Side-chain edits in a minibinder against a RelE/ParE family toxin

How can a small protein cover a surface where greasy side chains, charged groups and exposed backbone lie close together? Each needs a different partner in exchange for the water it loses. That was the problem facing an 80-residue minibinder against a RelE/ParE family toxin from a type II toxin-antitoxin system. Every structure and binding effect here was computed, not measured.

The target sequence was: MTYTVLLPPKAAHSIDKIGEPMRTRIKERLAELKEDPEKKGSRLRHTEFWRLRIGDYRAIYELKRERRQVIVLYVGHRRNVYDDFSRIL

The binder's starting sequence, which served as the first parent, was: MRPWDPDIYVITEEEFKEVFRDSMERASVQVLVNFFKVLAEELGPAEARRSAQRQYEYHKKGGSAQAKKMVEVHEILLAQ

Folding the sequences together gives this model.
Amino acid sequence: MTYTVLLPPKAAHSIDKIGEPMRTRIKERLAELKEDPEKKGSRLRHTEFWRLRIGDYRAIYELKRERRQVIVLYVGHRRNVYDDFSRIL
Amino acid sequence: MRPWDPDIYVITEEEFKEVFRDSMERASVQVLVNFFKVLAEELGPAEARRSAQRQYEYHKKGGSAQAKKMVEVHEILLAQ
């Protein structure tokens, strides 16, 4: 069963500025979440959030199973994920 | 919602804020502590502590209920 992959504007803009080949790789890995998002990434223990590893980049996402939606909350370099996600809050 | 890539759609900023706020406002302090512990694993121990301290200081300046929750989260992380 296929999910709709949804992305916030800020994440889309950030990905568009990343150089190739990483930008294409990130887009391809995010698109894979339309099929079996629970198998493509890993659920962060004791949370409702999921992580997809893309080389040195990380995507954090949430699953809305009733609506068949993958909500991408954040995409960025693993070095920045802690601070960047905290500041979204 | 608009296409950005053949299989990915961009939502509006307003739609994102609604989804994100609901998720984060429902998350307990302990859930967020667990979440940031896992994120800290992307860093070495020294950098993880520096990040936690920076985020403590960042949220301490905020006045919202969410900012106060994030202060508590980072107090717990820094105590460990």
């Amino acid at each position: 069963m296929t999910y709709t992959v949804l992305l916030p504007p800020k994440a889309a803009h950030s990905i568009d500025k990343i150089g190739e080949p990483m930008r294409t790789r990130i887009k391809e890995r995010l698109a894979e979440l339309k099929e079996d998002p629970e198998k493509k990434g890993s659920r962060l223990r004791h949370t409702e959030f999921w992580r997809l590893r893309i080389g040195d980049y990380r995507a954090i996402y949430e699953l809305k199973r009733e609506r068949r939606q993958v909500i991408v909350l954040y995409v960025g370099h693993r070095r920045n994920v802690y601070d960047d996600f905290s500041r979204i809050l | 919602m608009r296409p950005w890539d053949p299989d990915i759609y961009v939502i509006t900023e307003e739609e994102f804020k609604e989804v994100f706020r609901d998720s984060m406002e429902r998350a307990s302090v302990q859930v967020l502590v667990n979440f940031f512990k896992v994120l800290a694993e992307e860093l070495g121990p020294a950098e993880a502590r520096r990040s936690a301290q920076r985020q403590y200081e960042y949220h301490k300046k905020g006045g919202s209920a969410q900012a106060k929750k994030m202060v508590e989260v980072h107090e717990i992380l820094l105590a460990q």

Round one combined E42W and A52L. The binder's E42, in helix 2, formed salt bridges with target R51 and R58, while A52, in helix 3, grazed target Y82. Predicted binding was about the same, and the parent sequence stayed. The tryptophan lay against target R51, R58, I60 and V81, and the leucine against Y82, so added burial may have offset the lost charge pairs.

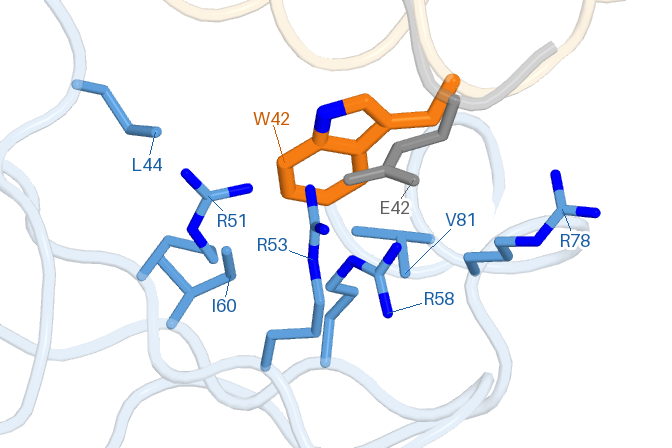
E42W near target R51, R58, I60 and V81, with the old side chain gray, the new one orange and target residues blue. In every panel, a dashed line is a polar contact in that particular model; the description keeps to bonds found in a majority of the models.

Round two paired F36V with E42D, both in helix 2. The binder's F36 nestled among target Y82, F85, S86 and L89, and E42 bridged to the arginines. This was a poorer predicted binder and was set aside. Aspartate kept the salt bridges, but valine reached only Y82. Losing the ring's broad coverage was a plausible cause, though neither edit was tested alone.

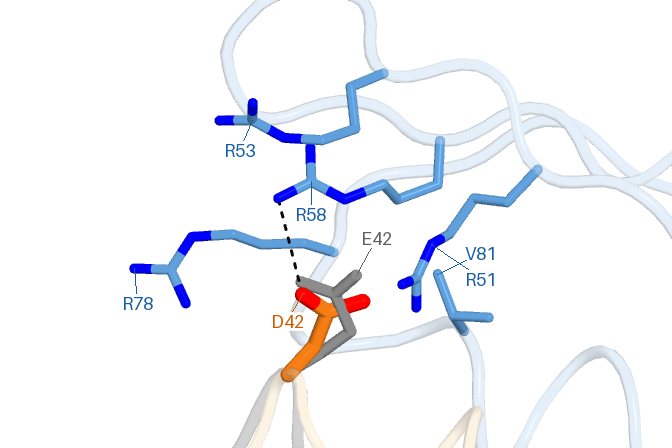
E42D beside target R51, R58 and R78.

Round three made one edit, F35A, where a helix 2 ring touched target L44, T47, F49, I60 and F85. The result was a better predicted binder and became the parent sequence. Alanine retained only F49, while the binder's L39 picked up target L44 and F85 and left Y82. Perhaps the ring had crowded the site: a side chain can touch many neighbors and still fit awkwardly.

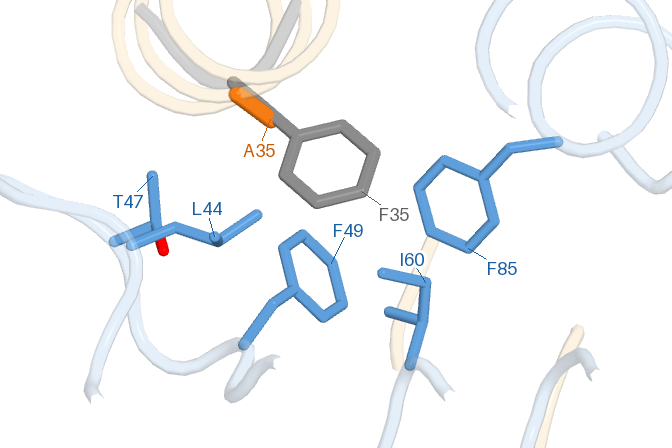
F35A among target L44, T47, F49, I60 and F85.

In round four, I11F accompanied E42D. The binder's I11, in a loop, touched target L6 and shared a backbone hydrogen bond with L7; E42 paired with target R51, R58 and R78. Predicted binding hardly moved, and neither edit was kept. Phenylalanine added contact with target L7 and I71, while aspartate lost the R78 salt bridge but held the others, which apparently sufficed.

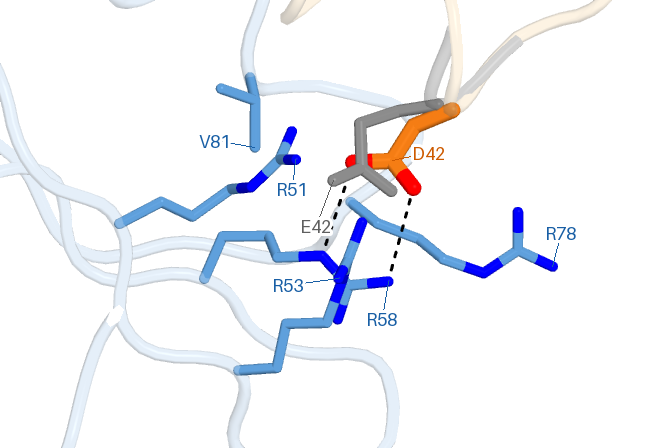
E42D with target R51, R58, R78 and V81.

Round five brought D5S and F20I. The binder's D5, in strand 1, only brushed target K27, whereas F20, in helix 1, met target L73, F85, I88 and L89. Together the edits were expected to help, and both entered the parent sequence. Serine stayed peripheral, isoleucine kept I88 and L89, and the binder's L32 gained target F49. Less bulk may have eased the fit, but the two contributions could not be separated.

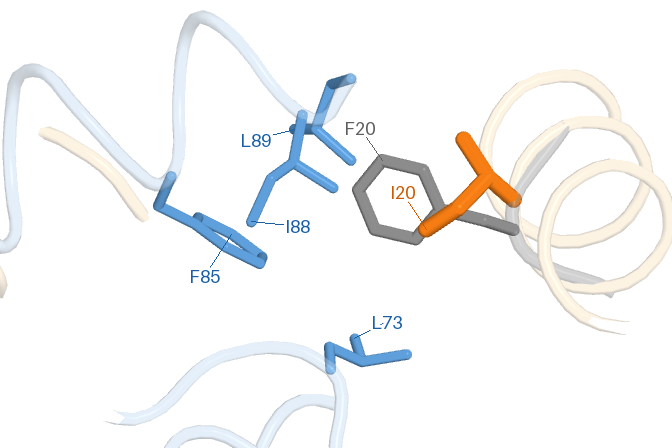
F20I near target L73, F85, I88 and L89.

Round six tried M24R and R54K. In helix 1, the binder's M24 rested against target L89; in helix 3, R54 paired with target D83. The variant was a comparable predicted binder and was not adopted. Arginine hydrogen-bonded to the backbone of target I88 and L89, and lysine preserved the salt bridge. Nonpolar contacts lost elsewhere may have cancelled any gain.

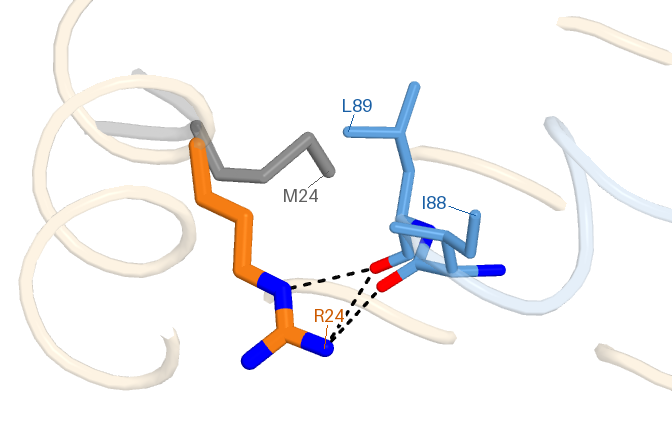
M24R beside target I88 and L89.

Round seven tested Q66N in helix 4, where the glutamine scarcely reached target L89. The edit was expected neither to help nor to hurt, so the parent sequence stood. Asparagine made a hydrogen bond to the L89 backbone, possibly worth little more than the bonds to water it replaced.

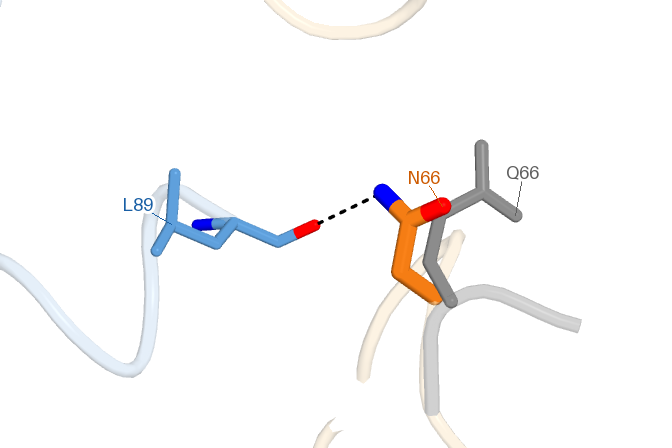
Q66N next to target L89.

Round eight joined I11V, at the loop contact with target L6 and L7, to R54N, at the salt bridge with target D83. Predicted binding stayed level, and both were dropped. Valine kept isoleucine's contacts. Asparagine hardly reached D83, and the binder's Q55 lost its hydrogen bond there too, suggesting that these polar links contributed little.

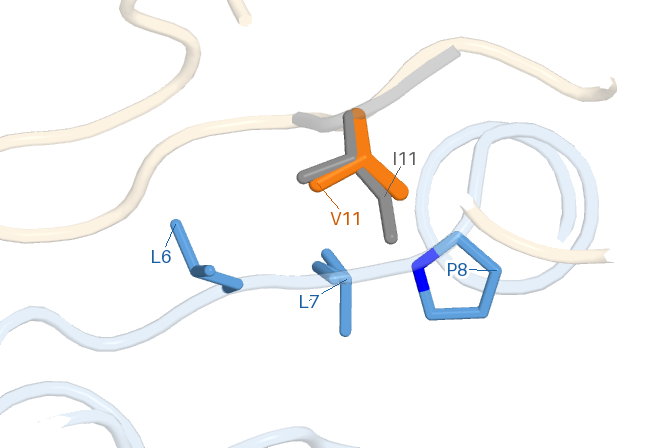
I11V alongside target L6, L7 and P8.

Round nine combined I11V with D7L, at a binder loop aspartate that formed a salt bridge with target K34. The pair was expected to hurt and was discarded. Leucine still touched K34 but could not match its charge; valine kept its contacts, though several others slipped. Since I11V had also appeared in a neutral variant, suspicion fell on the lost salt bridge, without proof.

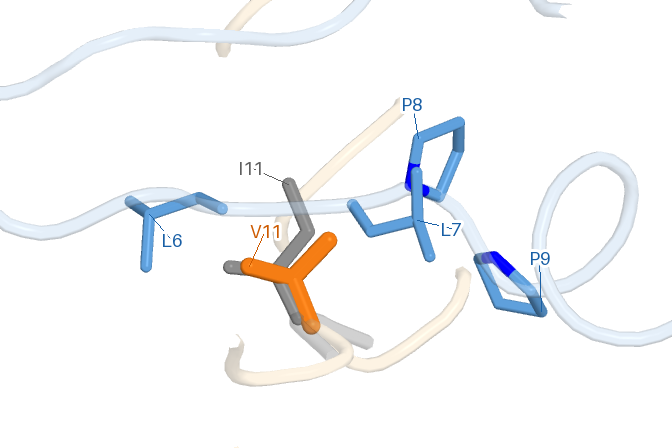
I11V with target L6, L7, P8 and P9.

Round ten introduced V19W in helix 1, where valine leaned on target I71. This was neither a better nor a poorer predicted binder, and valine remained. Tryptophan kept I71, reached target K64 and hydrogen-bonded to E62. The contacts did not explain why this brought no gain.

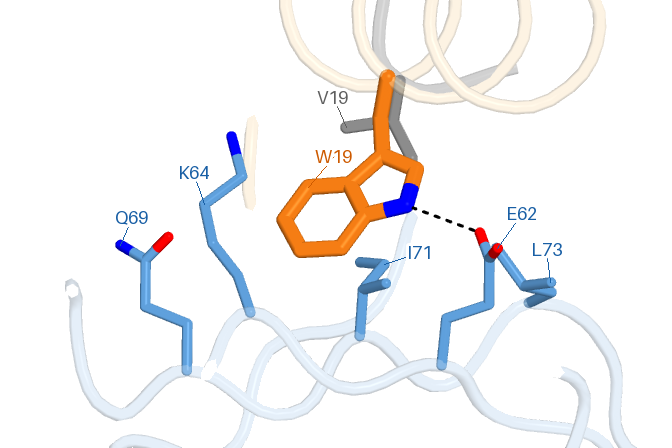
V19W near target E62, K64 and I71.

Round eleven made A52T and H74S around target Y82, which the binder's A52 skimmed and its H74, in helix 4, both touched and hydrogen-bonded. The expected effect was neutral, leaving the parent sequence unchanged. Serine had no lasting target contact, but threonine now hydrogen-bonded to Y82, perhaps standing in for the histidine.

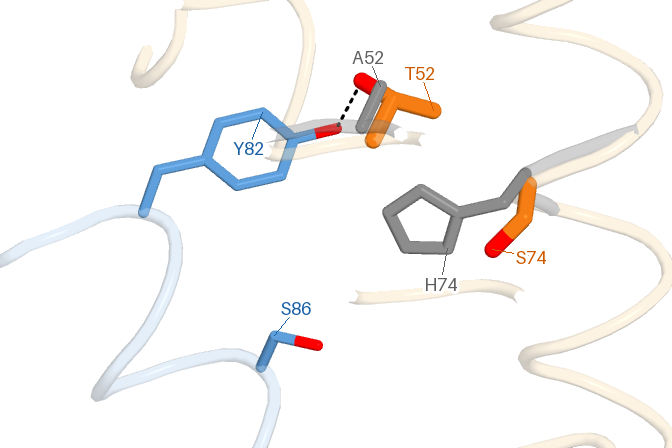
H74S and A52T around target Y82 and S86.

Round twelve paired Y9L with V38D. The binder's Y9, in strand 2, touched target T4 and made backbone hydrogen bonds with V5 and L7; V38, in helix 2, met target L44 and R45. Predicted binding was similar, and neither edit advanced. Leucine shifted to target L6 with the strand pairing intact, as backbone bonds need no particular side chain. Aspartate gained salt bridges to target R45 and R51, perhaps just repaying the cost of shedding water.

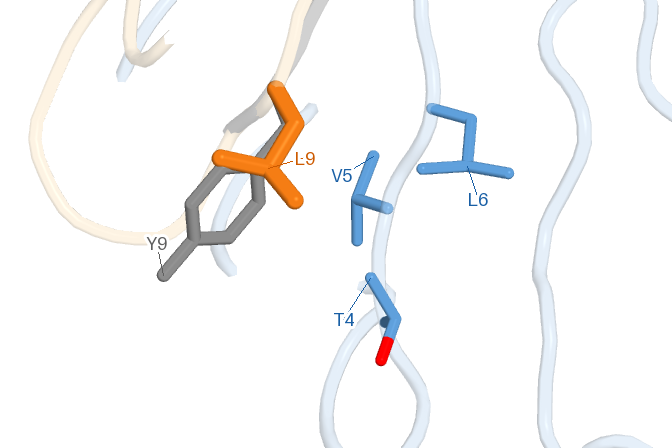
Y9L alongside target T4, V5 and L6.

Round thirteen tested P6L and H59N. The binder's loop residue P6 lay at the fringe of target A31, and H59, in helix 3, hydrogen-bonded to target S86. The edits made no clear difference to predicted binding and were left out. Both new side chains made only glancing contact, but the binder's H74 gained a bond to S86, which may have compensated.

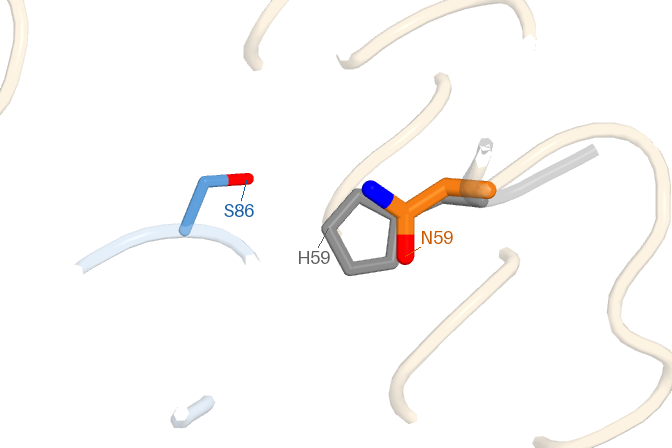
H59N next to target S86.

In round fourteen the edit was L32M, at a helix 2 leucine resting on target F49. It gave an equivalent predicted binder, so leucine stayed. Methionine touched the same ring, presumably offering much the same nonpolar surface.

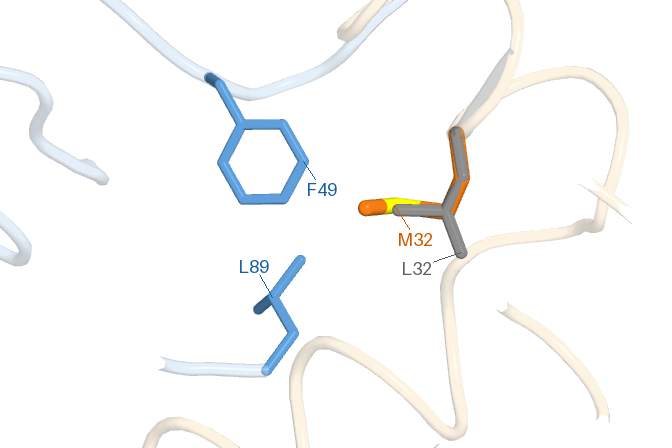
L32M near target F49 and L89.

Round fifteen tried Y58W in helix 3, where tyrosine lay against target R87. Predicted binding held steady, as did the parent sequence. Tryptophan also met only R87, suggesting that either ring could cover the arginine adequately.

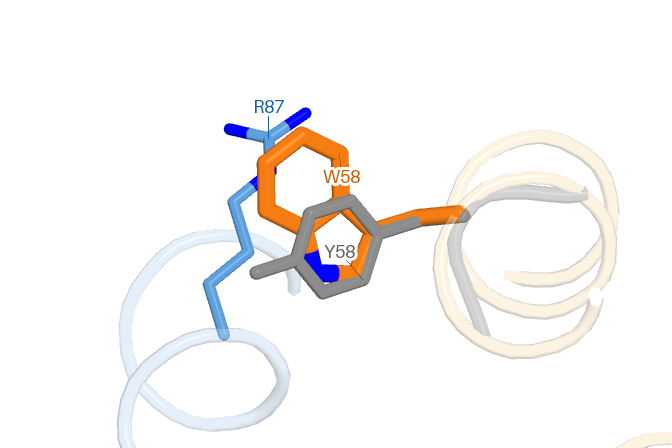
Y58W beside target R87.

Round sixteen made V38I at the binder's contact with target L44 and R45. No real change in binding was expected, and valine was retained. Isoleucine kept both partners, while binder N34 lost a hydrogen bond to target H46 and binder E41 its salt bridge to R45. Extra bulk may have traded against those links.

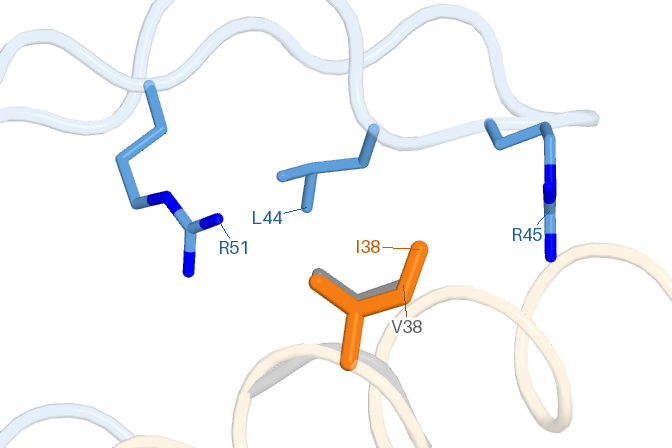
V38I among target L44, R45 and R51.

Round seventeen tested Q55S in helix 3, where glutamine touched target Y82 and hydrogen-bonded to D83 and S86. The variant was about as good a predicted binder as its parent and did not replace it. Serine kept only the S86 bond, implying that the other contacts were dispensable.

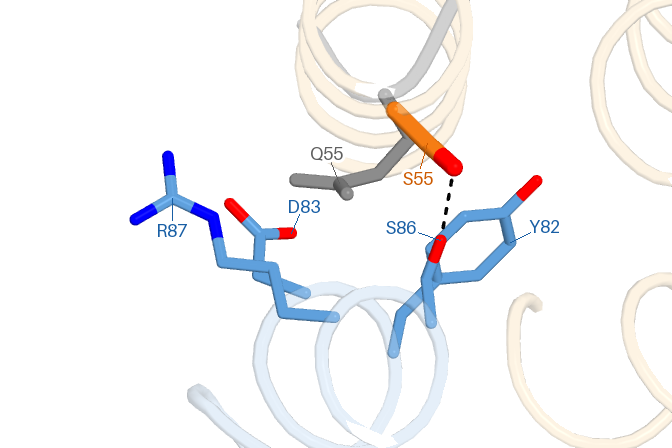
Q55S near target Y82, D83 and S86.

The best design overall carried D5S, F20I and F35A, and was a far better predicted binder than the start, with a confidently modelled interface. Its sequence was: MRPWSPDIYVITEEEFKEVIRDSMERASVQVLVNAFKVLAEELGPAEARRSAQRQYEYHKKGGSAQAKKMVEVHEILLAQ

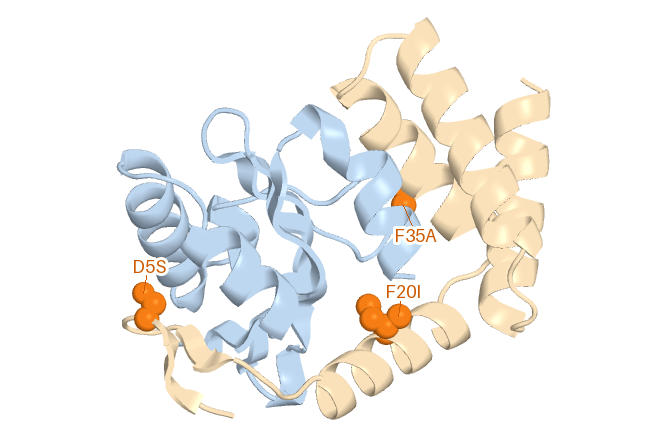
The whole complex, with the target pale blue, the binder pale orange and the side chains from D5S, F20I and F35A as orange spheres.

What, then, did this target want? The predictions favored a binder that paired its backbone at positions 9 and 11 with target V5 and L7, and accepted several hydrophobic side chains there. The binder's W4, I8, F16 and L39 covered nonpolar patches, although none was varied. An aromatic ring at binder position 36, against target Y82, F85 and L89, and an acid at position 7, facing target K34, looked worth preserving, with the caution that both lessons came from paired edits.

The predictions also favored alanine over phenylalanine at binder position 35, and isoleucine at 20 together with serine at 5. Position 42 accepted an acid or tryptophan against the target's arginines, and the polar contacts around target D83 and S86 were forgiving. The things to avoid appeared to be bulk at 35, a small side chain at 36 and loss of the charge at 7. Added contacts alone were no promise of better predicted binding.